Substitutions in a minibinder designed against a Panagrolaimus ferroxidase

The target is a ferroxidase from the nematode Panagrolaimus, possibly a single domain of it. The site is a face of beta strands and adjoining loops, against which a 93-residue minibinder lays its second and third helices.

Target sequence: MLASLRPMCSQWSLFLKRSSCQITTFNQNDYERVAEDTLEHLYDYLDQLPEQVDVEPEYDCSYAMGVFTAKISNKVGTYVINKQSPNRQIWLSSPYSGPKRYDFIDKKWIYSHDNVSMHSLLQKEFEKIFGNDKIRIIQLEKDLAKRV

Starting binder: NEELIKKLLKLLKEAAKDLNEKAVEYLSFFLENIIDIIEQYADEEDDDEVDEFIERLFDIYEDQAEHYFKDEKEVDKVLKVLEKFRDAFNEFQ

Backbone model:
């Protein structure tokens, strides 16, 4: 049992930090900036989506008070995506897949139970809804990763 | 705002006794949205604007419940709980 001095050196702290780098550099201010950036870009893209694909007349997006909503159609329903600041998370309520809590891990919003990102899930569901491959939600994730 | 939040959480706790995990999680997401809005915005801006936004969220989650839950009896239970939340919210107006 001769390991009592190993964890306290700053050099050793850098070694351990390699596995937890996201935790040590992602504070509440970083969360607020990244989460807001995520939802604003989702809103901007999805609000303009009718220029690229055919949508039903009731298609409507809004972003207010930290809550993004996208009504797709009466048949599909409405997506809700919101900041959850106390947990440093983004929460999704999908009419298909229901509620999911996402953590920001390795520059992506990840659902820990299946390791699928929020953008990947939305990309797949929107492709299914609209029946085409013009959906580029995953590009928003790639662009976000370049800014963080 | 604290008194309303406590009432809403109590209503969820009571409703959970008659709901499955899926429904409880759905209603929890809704309540956390409402609580977050109340805590962040109710004192900053026009109370009418915040109240109108919260009413829209009630409408959205009621509609979404009809798409997410496949069993009509389960939908009815979720909608009844959302109505109790709405009644509590309106009482504290």
């Amino acid at each position: 049992m001769l390991a009592s001095l190993r964890p306290m050196c700053s050099q050793w702290s850098l070694f351990l930090k390699r596995s937890s780098c996201q935790i040590t550099t992602f504070n509440q201010n970083d969360y607020e900036r990244v989460a807001e950036d995520t939802l604003e870009h989702l809103y901007d893209y999805l609000d303009q989506l009718p220029e690229q694909v055919d949508v039903e007349p009731e298609y409507d997006c809004s972003y207010a008070m930290g809550v993004f909503t996208a009504k797709i159609s009466n048949k599909v329903g409405t997506y809700v995506i919101n900041k959850q600041s106390p947990n440093r998370q983004i929460w999704l309520s999908s009419p298909y897949s229901g509620p999911k809590r996402y953590d920001f891990i390795d520059k992506k919003w990840i659902y820990s139970h299946d390791n699928v990102s929020m953008h990947s899930l939305l990309q797949k569901e929107f492709e299914k809804i609209f029946g085409n491959d013009k959906i580029r939600i995953i590009q928003l994730e790639k662009d976000l990763a370049k800014r963080v | 705002n604290e008194e309303l939040i406590k009432k809403l959480l109590k209503l969820l706790k009571e409703a959970a006794k008659d709901l499955n995990e899926k429904a409880v999680e759905y209603l929890s997401f809704f309540l956390e949205n409402i609580i977050d809005i109340i805590e962040q915005y109710a004192d900053e801006e026009d109370d009418d604007e915040v109240d109108e936004f919260i009413e829209r969220l009630f409408d959205i989650y009621e509609d979404q419940a009809e798409h997410y839950f496949k069993d009509e009896k389960e939908v009815d239970k979720v909608l009844k709980v959302l109505e109790k939340f709405r009644d509590a919210f309106n009482e504290f107006q």

Nothing here is measured: structures are computed, and each effect is judged by how a prediction model scores the interface. Each mutant is built from and compared with the incumbent, the best design so far. Substitutions always refer to the binder.

The first mutant combines Y41W and Y61A. In helix 2, Y41 rests on target M65; in helix 3, Y61 lies against target V80 and S93. The pair is inferior by the score and is dropped. W41 still meets M65, but A61 has no steady contact, so removing the ring from the strand face is the likelier cost.

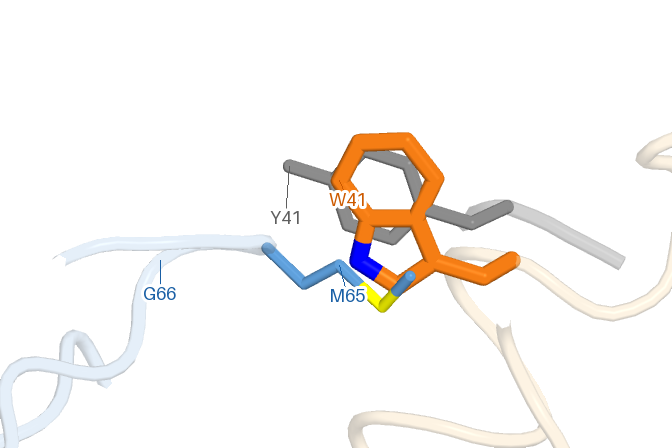
Y41W beside target M65 and G66, with the old side chain gray, the new one orange and target residues blue. Dashes in these pictures mark polar contacts in a single prediction; the discussion ignores those that don't recur across predictions.

F53L replaces a helix 3 ring that sits on target A64, M65 and V67. This mutant is more likely to bind, by the model, and becomes the incumbent. L53 keeps M65 and V67 but leaves A64. The pose shifts, and binder F29, N33 and D36 reach target L92, W91 and Q84, respectively. The smaller hydrophobic side chain may let the helices settle differently.

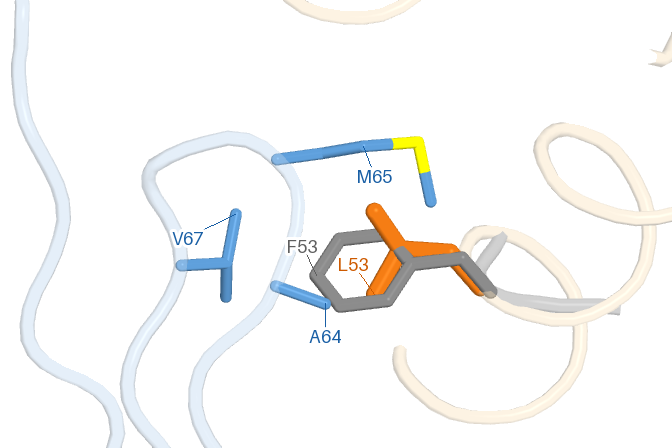
F53L with target A64, M65 and V67, the old binder laid onto the new pose.

E32Q neutralizes a helix 2 glutamate that lies on target W91 and forms a salt bridge with target R101. The score is about level, and the incumbent stays. Q32 loses the bridge, keeps W91 and touches target W12, suggesting that the charge is dispensable.

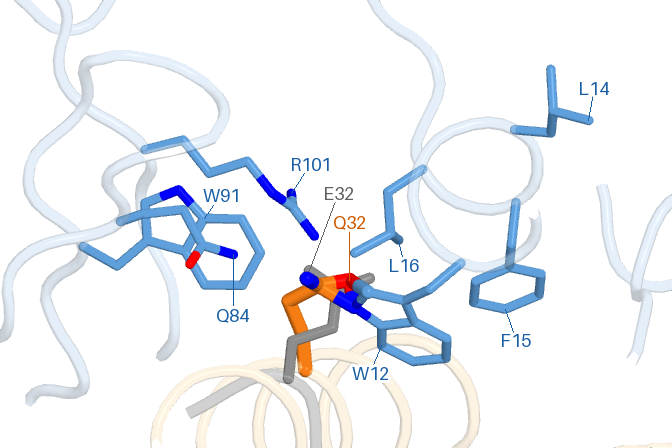
E32Q near target W12, Q84, W91 and R101.

L57G and Q64E both fall in helix 3. L57 touches target V80, while Q64 hydrogen-bonds to the backbone of target T78 and S93 and lies along S93, S94 and P95. By the model, the mutant is far less likely to bind, and it is discarded. No reliable pose emerges. Glycine removes a hydrophobic side chain and tends to weaken helices, and glutamate cannot donate hydrogen bonds as glutamine does; either could be responsible.

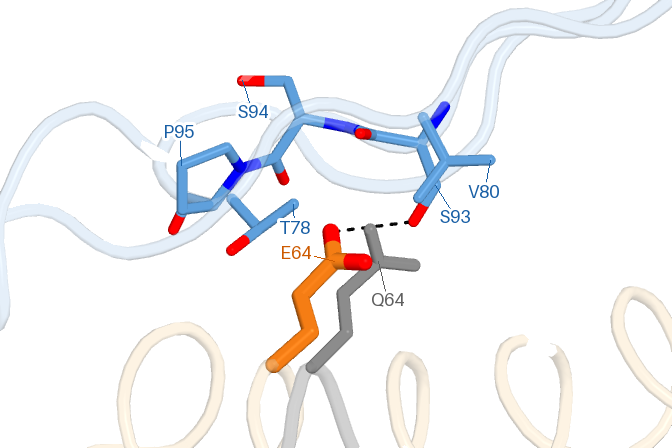
Q64E with target T78, V80, S93, S94 and P95.

L12V in helix 1 and E21D in helix 2 alter residues with no steady target contact. The score hardly moves, and neither is kept. The pose shifts, but both new residues stay off the interface.

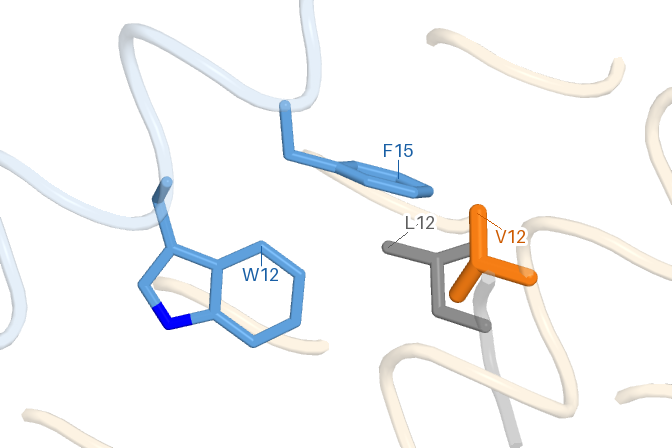
L12V with target W12 and F15.

The next mutant carries R56H and Q64K. R56, in helix 3, hydrogen-bonds to target S62 and T69, and Q64 holds the backbone of target T78 and S93. It proves far inferior by the score and is rejected. H56 loses steady contact. K64 still hydrogen-bonds to T78 and S93 but no longer packs along S93 to P95. Lost polar bonds and a looser fit probably matter, though their shares cannot be separated.

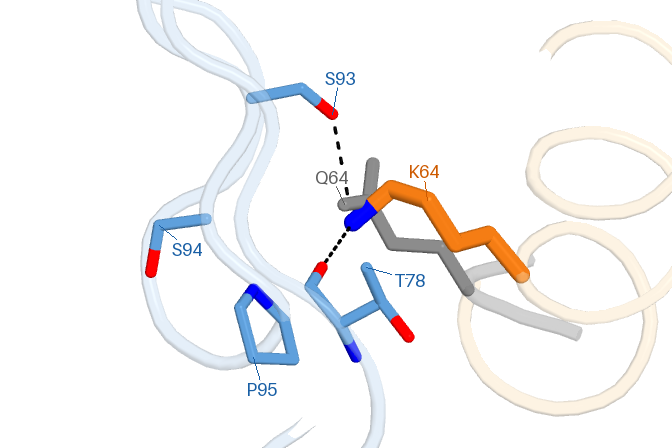
Q64K with target T78, S93, S94 and P95.

E25Q and F29N change helix 2, where E25 pairs with target R101 and F29 spreads over target W91, L92, P99 and R101. The model finds binding about as likely as before, and the incumbent stands. Q25 only grazes P99, and N29 retains P99 alone. The contacts do not explain why so much can be lost so cheaply.

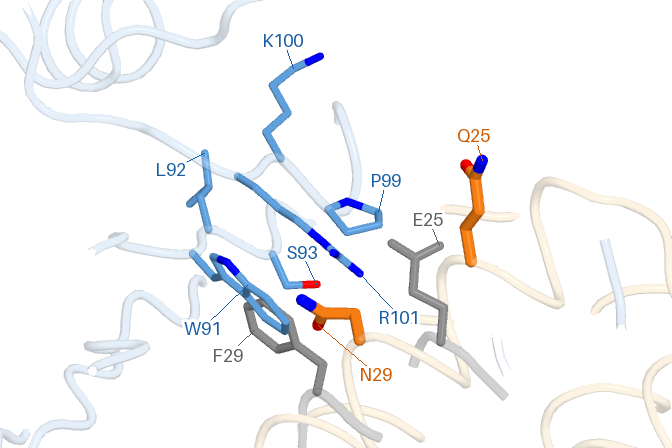
F29N and E25Q with target W91, L92, P99 and R101.

L53E and R56L swap polar and nonpolar character in helix 3, where L53 covers target M65 and V67 and R56 bonds to target S62 and T69. The result is less likely to bind, by the model, and is set aside. E53 keeps only M65, and L56 makes no steady contact. A carboxylate plausibly suits the nonpolar patch poorly, and leucine cannot replace arginine's hydrogen bonds.

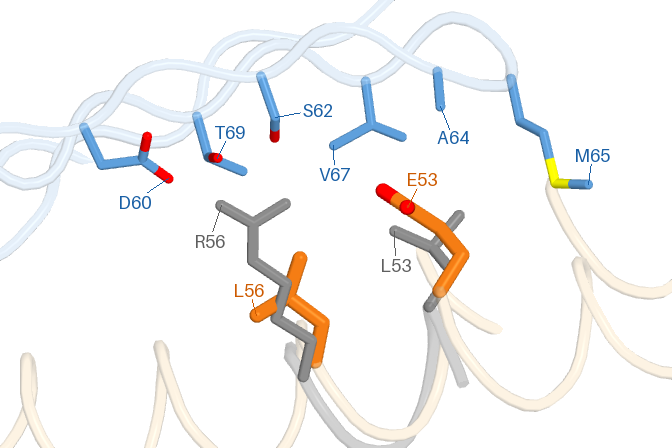
L53E and R56L with target S62, M65, V67 and T69.

E39K reverses a helix 2 charge that has no steady partner on the target. The score is essentially unchanged, so E39 remains. The lysine finds no partner either.

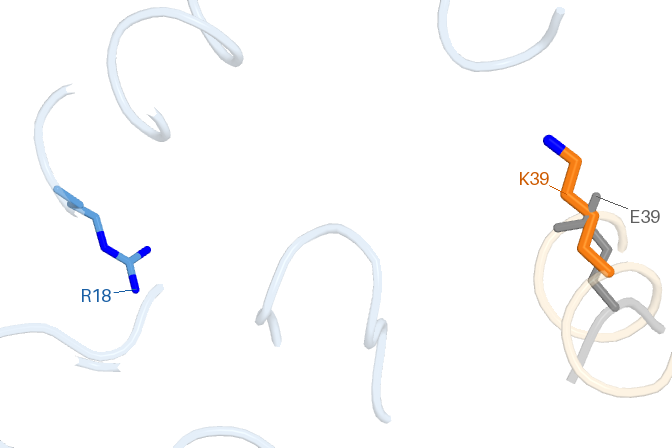
E39K with target R18.

F29L and L57I are both hydrophobic exchanges, at the ring over target W91, L92, P99 and R101 and the leucine on target V80. By the score this mutant is far inferior, and it goes no further. L29 keeps W91 and P99, while I57 touches target V67 instead of V80. Since asparagine at 29 is tolerated alongside E25Q, the beta-branched isoleucine is a reasonable suspect, but it is not tested alone.

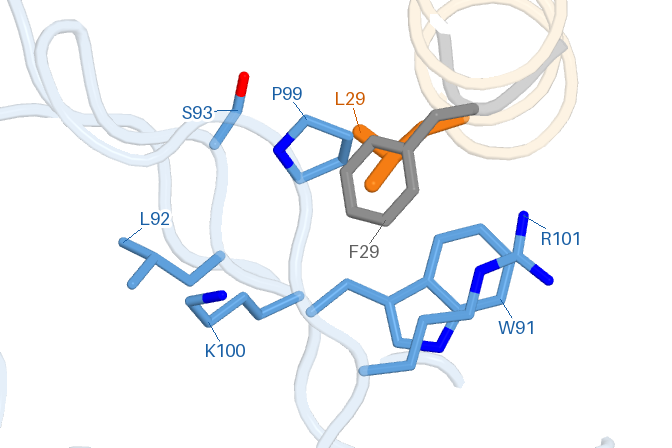
F29L with target W91, L92, P99 and R101.

V24S and F29E pair a helix 2 valine lacking steady target contact with the same ring over target W91, L92, P99 and R101. Binding is much less likely, by the model, and both are dropped. S24 stays clear of the target. E29 touches W91 and P99 and bridges to R101, while binder E25 loses that bridge and binder R56 its bond to target S62. Ring loss alone is a poor explanation given F29N; a third acid near binder E25 and E32, or poorer helix packing from V24S, may be the cause.

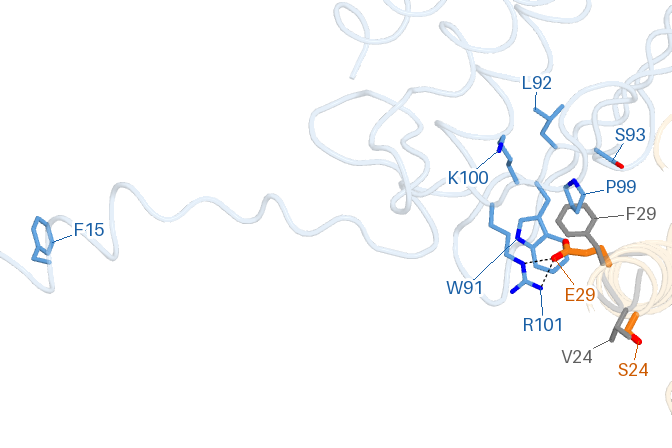
F29E and V24S with target F15, W91, P99 and R101.

E21T changes a residue off the interface, and E49D shortens a helix 3 acid that grazes target M65. The mutant scores on a par with the incumbent and is not adopted. T21 makes no steady contact and D49 still brushes M65, consistent with peripheral roles.

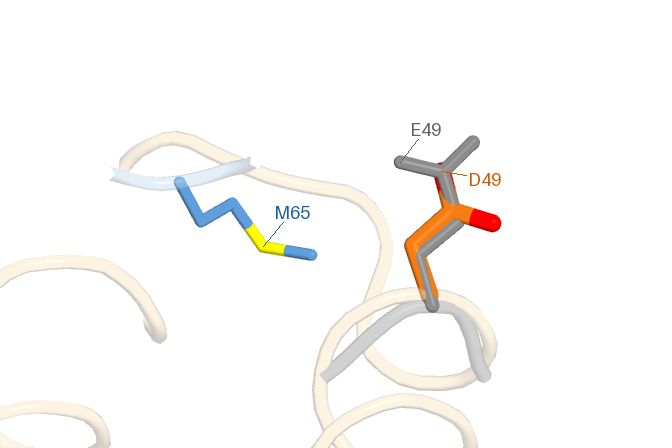
E49D beside target M65.

L19T alters a binder loop residue with no steady target contact. The score shows no real difference, and L19 stays. T19 also remains off the target. The bridge from binder E25 to target R101 disappears, again suggesting that it is expendable.

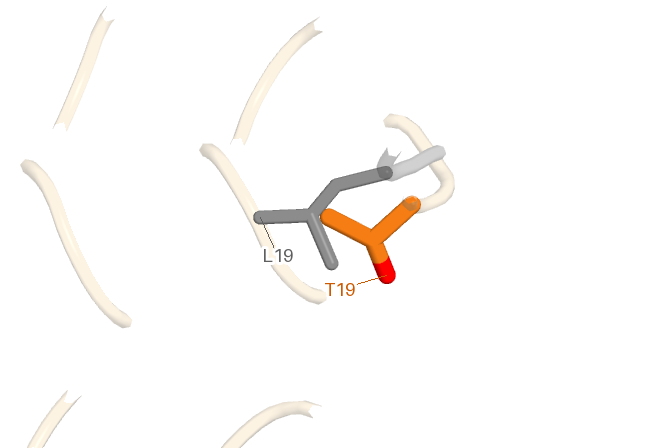
L19T, with no target residue close enough to draw.

N33L and H67K act on separate helices. N33 hydrogen-bonds to target N82 and touches target W91; H67 bonds to the backbone of target K75 and rests on target V76. The pair is superior by the score and becomes the incumbent. L33 packs against N82, while K67 bonds to the backbone of target N74 and lies along V76 and G77. Binder Y61 also regains target V80. Leucine's helix preference and lysine's flexible reach may each help, but neither can be credited alone.

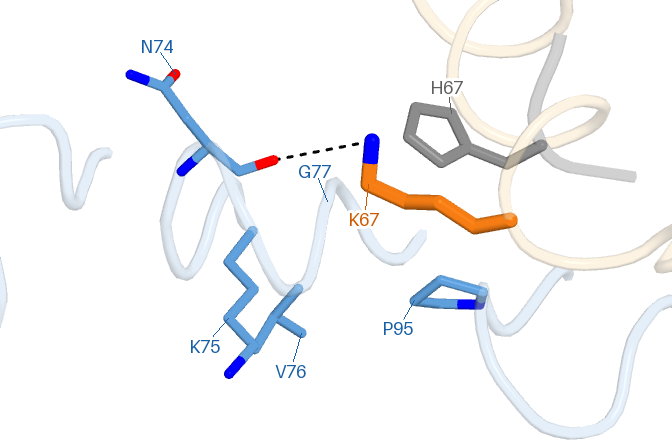
H67K with target N74, K75, V76 and G77.

I5F enlarges a helix 1 residue without steady target contact. By the model, binding is about equally likely, and the substitution is not retained. F5 skims target W12, which binder L9 and I35 now also touch. These contacts outside the main site appear to add little.

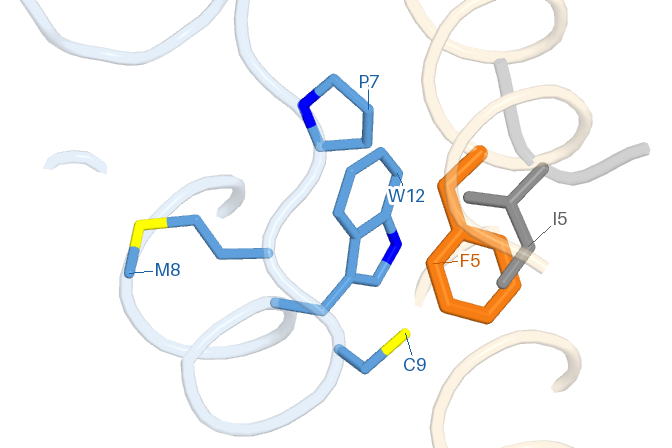
I5F with target P7, M8, C9 and W12.

V50I extends a helix 3 side chain that just reaches target M65. The score holds steady, and so does the incumbent. I50 still only grazes M65, and a new hydrogen bond from binder Q40 to target S85 brings no evident gain.

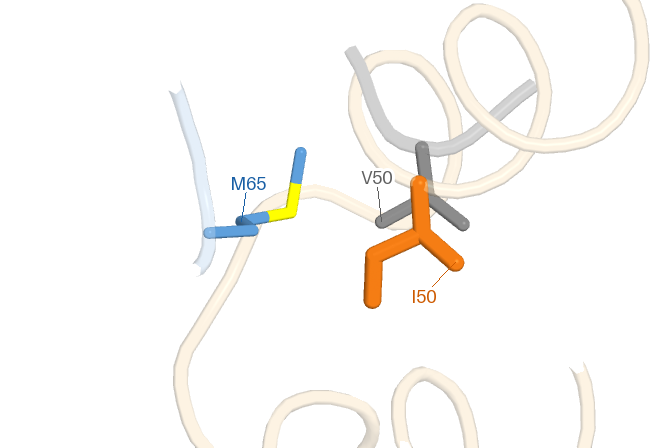
V50I beside target M65.

Y41F removes the hydroxyl from the ring on target M65. The two designs are comparable by the score, and Y41 is kept. F41 packs on M65 too, suggesting that the hydroxyl is unnecessary.

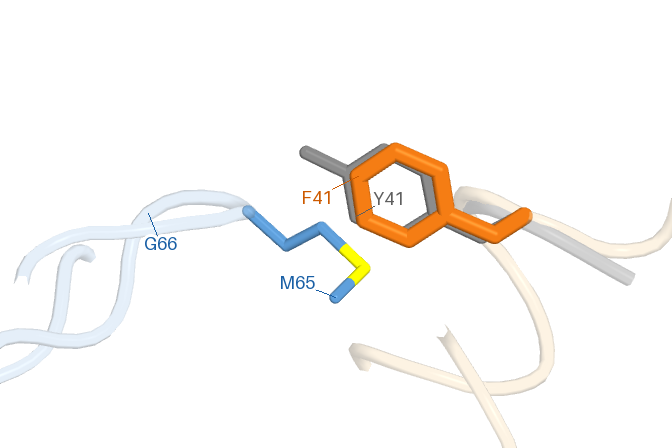
Y41F with target M65 and G66.

The best design overall carries N33L, F53L and H67K. It is superior to the start by the score, and its predicted interface is confident.

Final binder: NEELIKKLLKLLKEAAKDLNEKAVEYLSFFLELIIDIIEQYADEEDDDEVDELIERLFDIYEDQAEKYFKDEKEVDKVLKVLEKFRDAFNEFQ

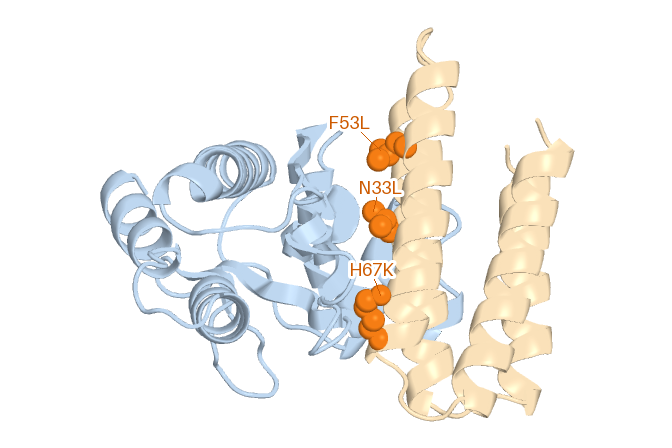
The final complex, with the target pale blue, the binder pale orange and side chains that differ from the start as orange spheres.

The predictions favor a binder whose helix 3 carries much of the interface. Leucine is preferred over phenylalanine at 53, on target M65 and V67, the only gain traced to a single substitution. They also favor keeping L57 and Y61 on target V80, arginine at 56 for target S62 and T69, and glutamine at 64 for the backbone of target T78 and S93, although this evidence comes from paired changes. Leucine at 33, on target N82, and lysine at 67, along target N74 to G77, are favored together. Tyrosine or phenylalanine serves at 41. Binder I37, I60 and Y68 add untested packing on target V67, the T69, T78 and V80 patch, and the S97 to P99 stretch, respectively.

The salt bridges from binder E25 and E32 to target R101 each appear optional, and peripheral changes offer little. F29 is the safer choice over target W91 and P99, though asparagine passes with E25Q. The predictions advise against the combinations that put a charge at 53 or 64, glycine or isoleucine at 57, histidine or leucine at 56, alanine at 61, or leucine or glutamate at 29.